Biochemist: The target is a DUF469 domain-containing protein from Pseudomonadaceae: MKFLTPEQMEKPRKRRLRKKLRLGEFQEFGFSFELTYDRNALSHDDALDHLIDFVEAQGWVFGGGGSPEQAEISGYLCLARVGSLDEADRESARLWLEAQPWCKTFEVGPLSDCWHNFFE

The starting minibinder is: MEIEELLKDIGFYYKRLIKSIKDADDYTLLKLERSSFQFLAEFFKKNFPKLSDEEIEELAKKEVKEIIEKAFQ

Structural biologist: All structures and binding outcomes here are computed predictions, not measurements.

Biochemist: The first trial mutates the binder from K to Q at position 45 and K to I at position 46. Does that reduce its hold?

Structural biologist: No, the predicted hold is about the same. Q45 still rests against target F119, while I46 gives up a salt bridge to target E34, which therefore seems dispensable. The starting design remains our reference, the best so far, on which each trial builds.

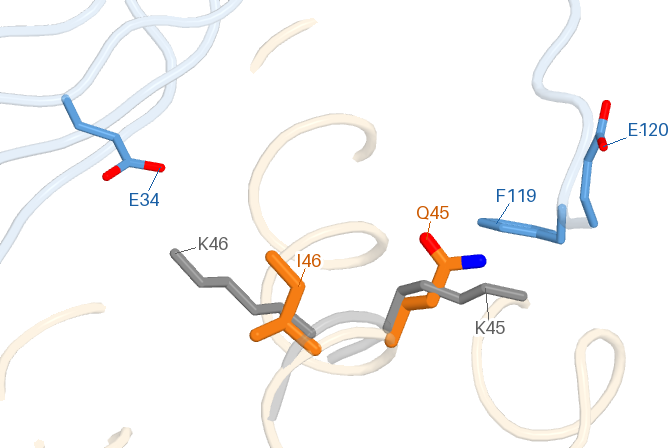
K to Q at position 45 and K to I at position 46, with old side chains gray, new ones orange, and target E34, F119 and E120 blue. Here and below, any dashes link polar atoms that lie close in one sampled model; the discussion ignores those that don't recur across predictions.

Biochemist: Rank L to Q at position 6 plus S to K at position 36 against the reference.

Structural biologist: They look equivalent in the predictions. Q6 loses contact with target G65, while K36 hydrogen-bonds to the backbone of target G64. Binder Y13 also leaves target I52 and F62, so gains and losses may cancel.

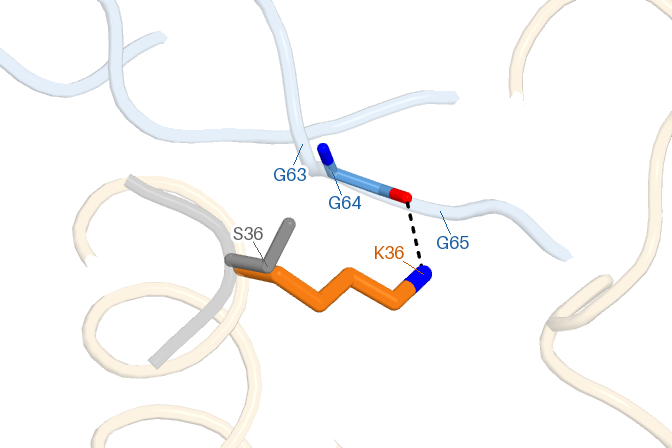
S to K at position 36, with target G63, G64 and G65.

Biochemist: Estimate what R to L at position 16 and F to I at position 39 do to binding.

Structural biologist: They are predicted to impair it. Leucine cannot keep R16's salt bridges to target D49 and D53. The smaller I39 retains target G64 and G75 but loses G63, G65 and S74, and the binder shifts. Either mutation could be responsible.

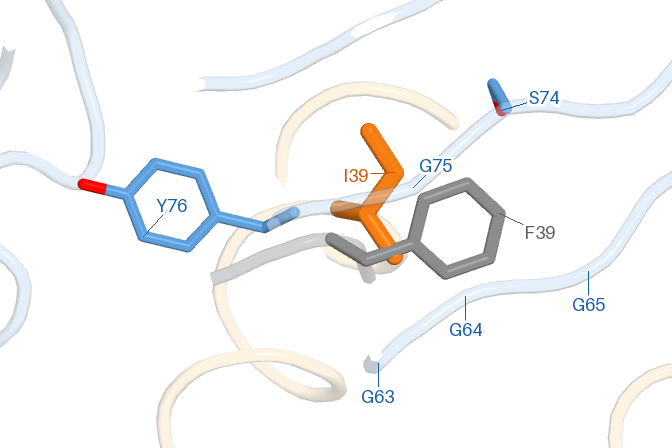
F to I at position 39, with target G63–G65 and S74–Y76.

Biochemist: Are Y to L at position 13 and F to A at position 37 likely to hurt?

Structural biologist: Yes, the modelled interaction weakens. L13 still touches target F62 but loses the hydrogen bond to its backbone and the packing against target I52. A37 hardly reaches target F118. Removing both rings plausibly leaves less surface buried.

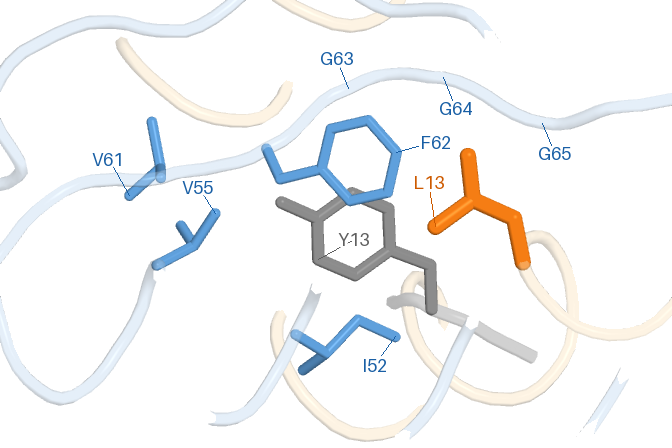
Y to L at position 13, with target I52, F62 and G64.

Biochemist: Can E to I at position 5 with K to W at position 31 out-bind the reference?

Structural biologist: No, it is predicted to fall far short. No reliable bound arrangement emerges, so the new contacts are unknown. In the reference, K31 pairs with target E28 and hydrogen-bonds to the target backbone at L79, R81 and G83. Bulky, neutral tryptophan is unlikely to reproduce that.

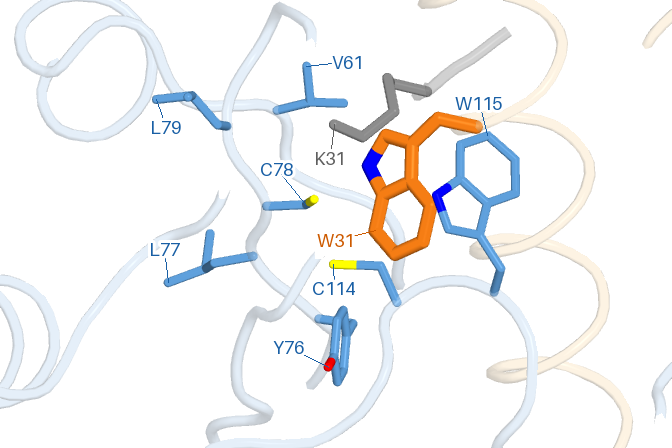
K to W at position 31, with target C78, L79 and W115.

Biochemist: Would you expect E to I at position 5 with F to L at position 37 to loosen the hold?

Structural biologist: No, the expected hold is essentially unchanged. I5 trades possible repulsion from target E69 for contact with P68, and position 37 switches from target F118 to F3. Since I5 is tolerated here, W31 is the likelier cause of the previous loss.

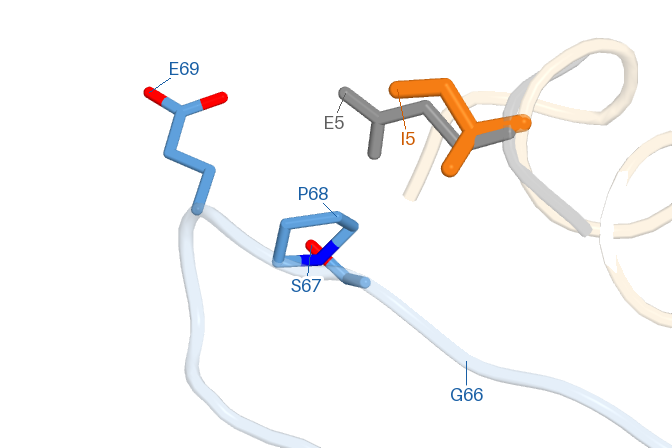
E to I at position 5, with target P68 and E69.

Biochemist: Do F to Y at position 39 and E to N at position 57 reduce binding?

Structural biologist: No, predicted binding holds steady. Y39 keeps a ring against the target's glycines and adds a hydrogen bond to target S74. N57 touches target F3 as the glutamate does.

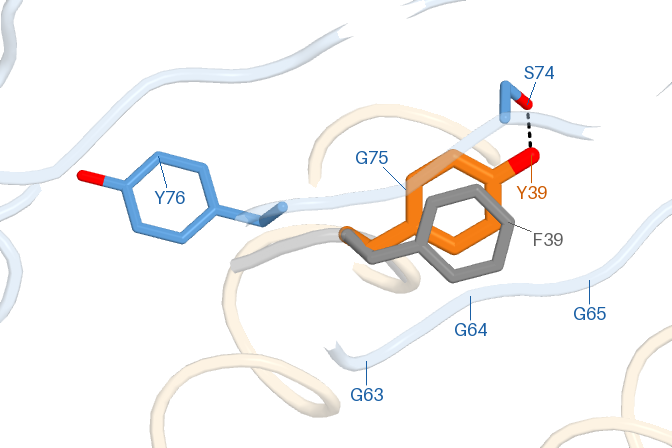
F to Y at position 39, with target G63, G64, S74 and G75.

Biochemist: Which binds more strongly, the reference or D to N at position 9 with Y to E at position 13?

Structural biologist: Neither, by the predictions. Position 9 exchanges hydrogen bonds to target H44 and G66 for a backbone bond to S67. E13 leaves target I52 and F62 for L48 and a backbone bond to G64. These contacts may compensate for losing the ring.

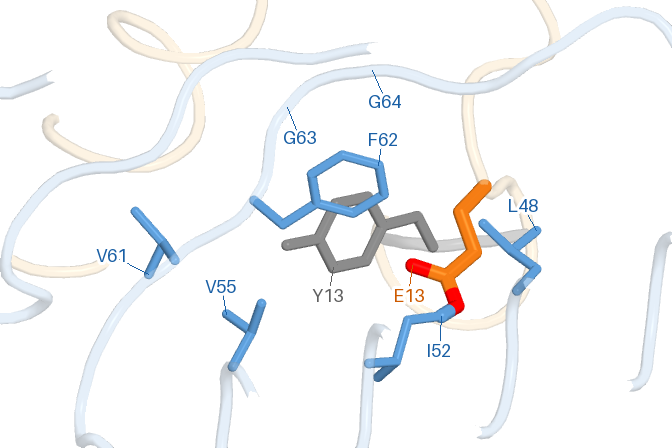
Y to E at position 13, with target L48, I52, F62 and G64.

Biochemist: Do D to Q at position 9 and F to Q at position 39 improve, impair or maintain binding?

Structural biologist: They sharply impair computed binding. Q9 lacks the aspartate's hydrogen bonds. Q39 bonds to target S74 but loses G63 and G65. Glycines expose flat backbone that suits a ring, which may explain why tyrosine is tolerated while the isoleucine and glutamine variants suffer, though each carries another mutation.

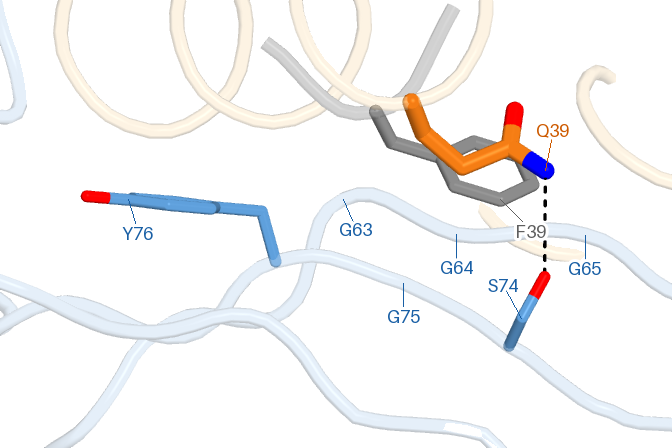
F to Q at position 39, with target G63–G65 and S74.

Biochemist: Is Y to E at position 27 with E to N at position 57 likely to hurt?

Structural biologist: No, the predicted interaction stays about level. E27 still lies against target R81 and V82 and gains a salt bridge to R22, perhaps offset by the like charge of target E28. N57 only grazes the target.

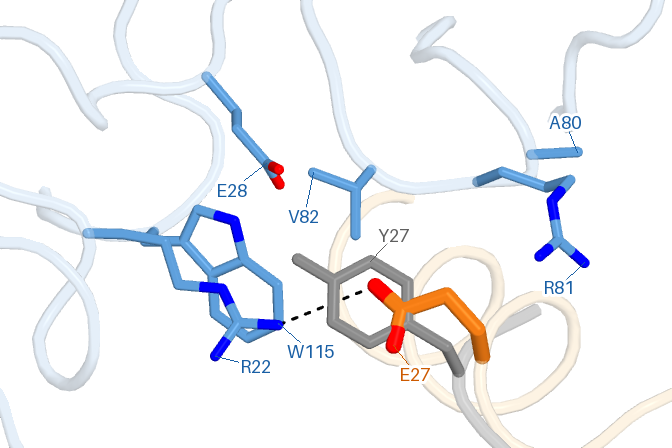
Y to E at position 27, with target R22, E28, R81 and V82.

Biochemist: Can E to W at position 2 with I to L at position 56 beat the reference?

Structural biologist: No, the prediction is a tie. Neither residue at position 2 makes lasting target contact, and L56 preserves the hydrophobic contact with target F119. The starting design is still the reference.

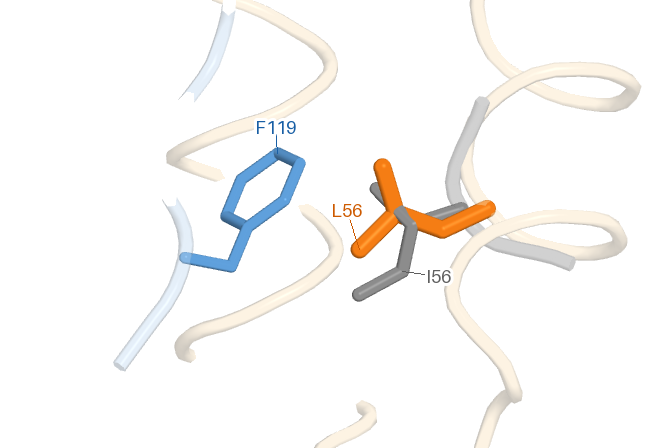
I to L at position 56, with target F119.

Biochemist: Would L to M at position 17 and S to F at position 36 loosen the hold?

Structural biologist: No, the predicted hold tightens, and this becomes the reference. Position 17 moves from target E56 to the hydrophobic I52, V61 and F62. F36 covers target G63 and G64, where serine only brushes G63. Binder Y13 now hydrogen-bonds to target H44 and the G66 backbone. Better burial is a plausible cause, but neither mutation is isolated.

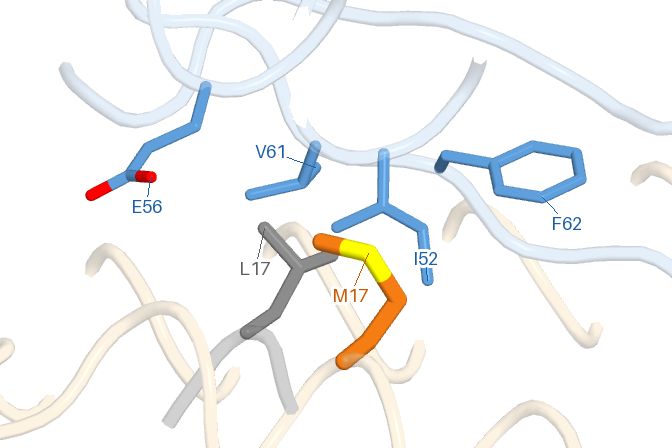
L to M at position 17, with target I52, E56, V61 and F62.

Biochemist: Do S to N at position 35 and F to Q at position 36 reduce binding?

Structural biologist: Yes, predicted binding drops greatly. N35 hydrogen-bonds to the target backbone at Y76 instead of G63. Q36 still contacts target G63 and G64, even adding a hydrogen bond, but the binder shifts. Serine's snug fit, the ring or both may be missed.

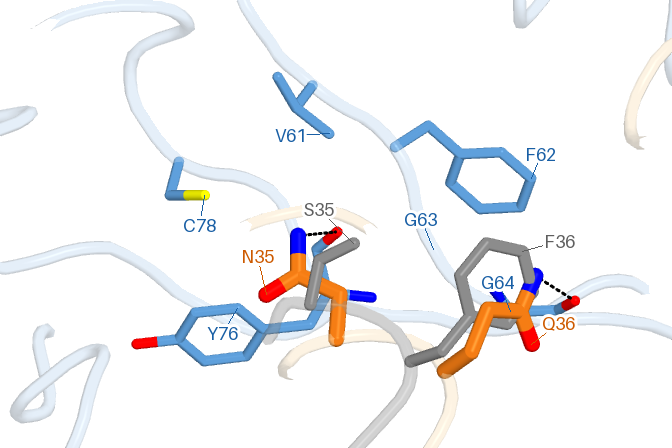
S to N at position 35 and F to Q at position 36, with target G63, G64 and Y76.

Biochemist: Rank D to I at position 9 plus E to S at position 57 against the reference.

Structural biologist: The variant is predicted to be stronger, so both mutations carry forward. D9 only skims the target by this stage, whereas I9 settles against target G65 and G66. S57 keeps contact with target F3, and binder R16 gains a salt bridge to target D45. Both packing and charge pairing may contribute.

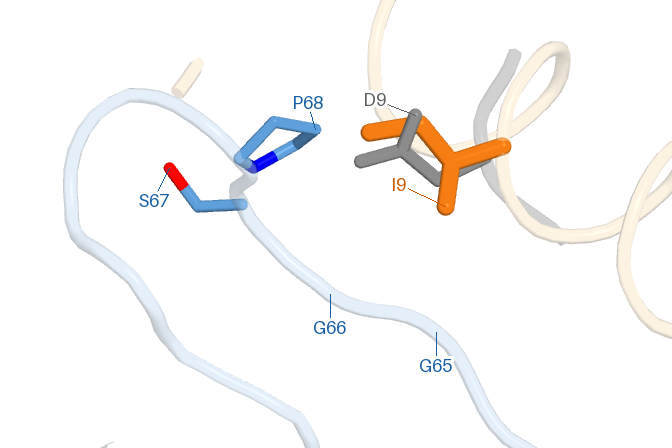
D to I at position 9, with target G65–P68.

Biochemist: Estimate the effect of R to P at position 34 and E to R at position 42.

Structural biologist: They severely impair modelled binding. P34 still touches target W115 but loses arginine's hydrogen bonds to the C114 and W115 backbone, and proline may distort the binder's second helix. Position 42 switches from target S32 to Y76 and S112, which could also matter.

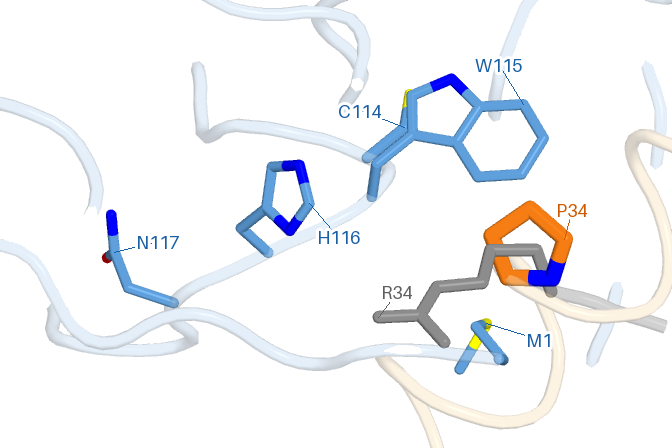
R to P at position 34, with target M1, C114 and W115.

Biochemist: Are L to Q at position 6 and I to V at position 21 likely to hurt?

Structural biologist: No, they are predicted to help, making this the new reference. The contacts don't explain why: position 6 has no stable partner before or after, and both residues at position 21 merely graze target V61.

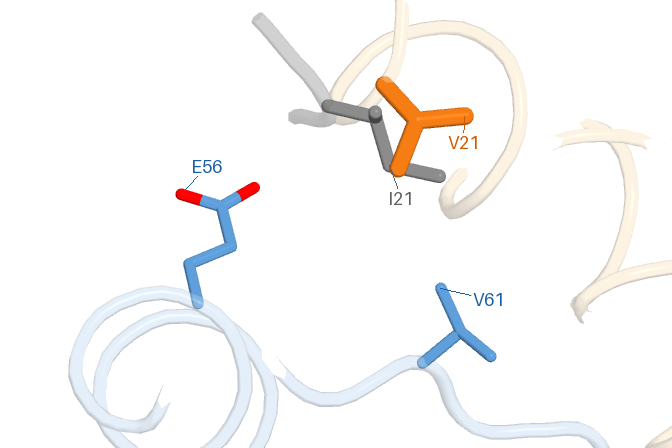
I to V at position 21, with target E56 and V61.

Biochemist: Can I to L at position 9 with A to L at position 41 out-bind that?

Structural biologist: No, computed binding ties. L9 adds target P68 and L41 adds target N117, but binder I56 loses target F119, possibly cancelling the gain.

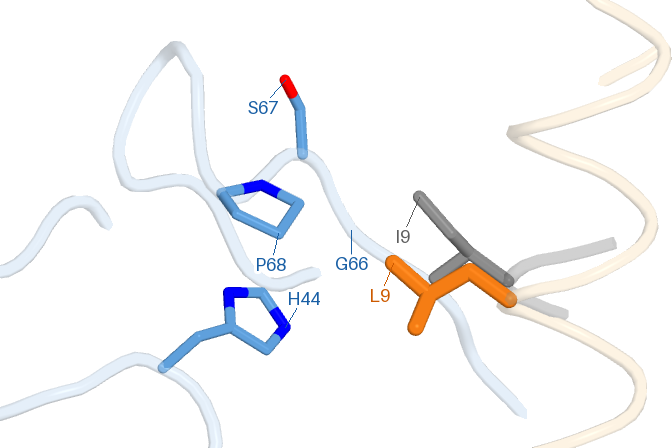
I to L at position 9, with target G66 and P68.

Biochemist: Would you expect F to Y at position 37 and I to V at position 56 to loosen the hold?

Structural biologist: No, the predicted hold is much the same. Neither ring at position 37 engages the target consistently here, and the shorter V56 lets go of target F119, apparently at little cost.

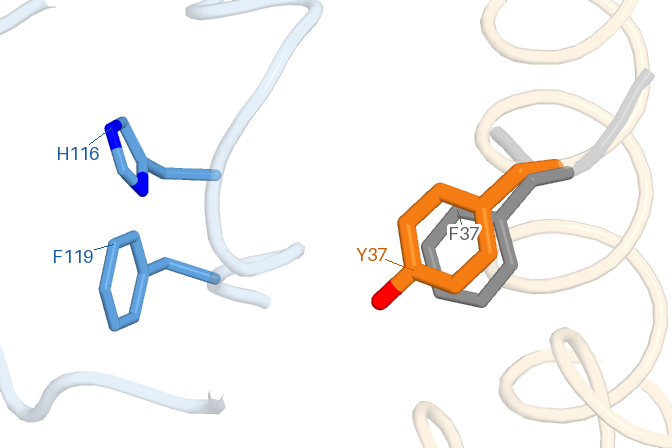
F to Y at position 37, with target H116 and F119.

Biochemist: Which design is best overall?

Structural biologist: The one carrying Q6, I9, M17, V21, F36 and S57. It is predicted to bind far better than the start, with a confidently modelled interface: MEIEEQLKIIGFYYKRMIKSVKDADDYTLLKLERSFFQFLAEFFKKNFPKLSDEEISELAKKEVKEIIEKAFQ

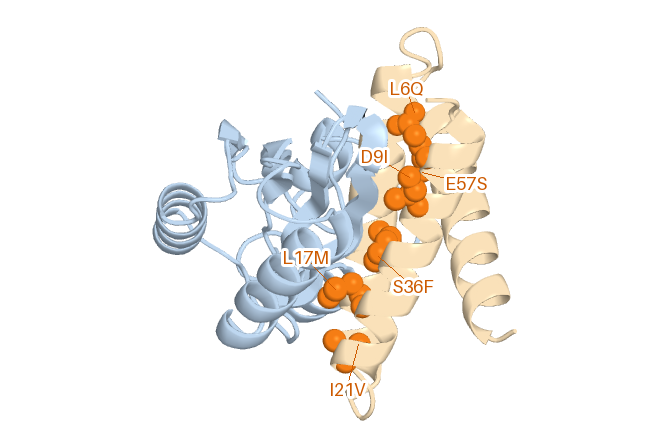
The final complex, with the target pale blue, the binder pale orange and side chains that differ from the start as orange spheres.

Biochemist: What does this target want from a binder?

Structural biologist: Paired mutations make individual roles inferences, but the predictions favor aromatic rings at binder positions 36 and 39 over the target's glycine-rich strands. On the same helix, they favor K31 for target E28 and nearby backbone, R34 for the backbone of target C114 and W115, and a small serine at 35 for target G63.

On the first helix, they favor isoleucine or leucine at 9 against target G66, methionine at 17 against target I52 and F62, and arginine at 16 facing target D45 and D49. Binder Y13 packs broadly, although a glutamate variant ties.

Binder positions 27, 45, 46 and 56 appear more forgiving. The predictions argue against bulk at 31, proline at 34, removing the charge at 16, and replacing the rings at 36 or 39 with glutamine, even when that adds a hydrogen bond.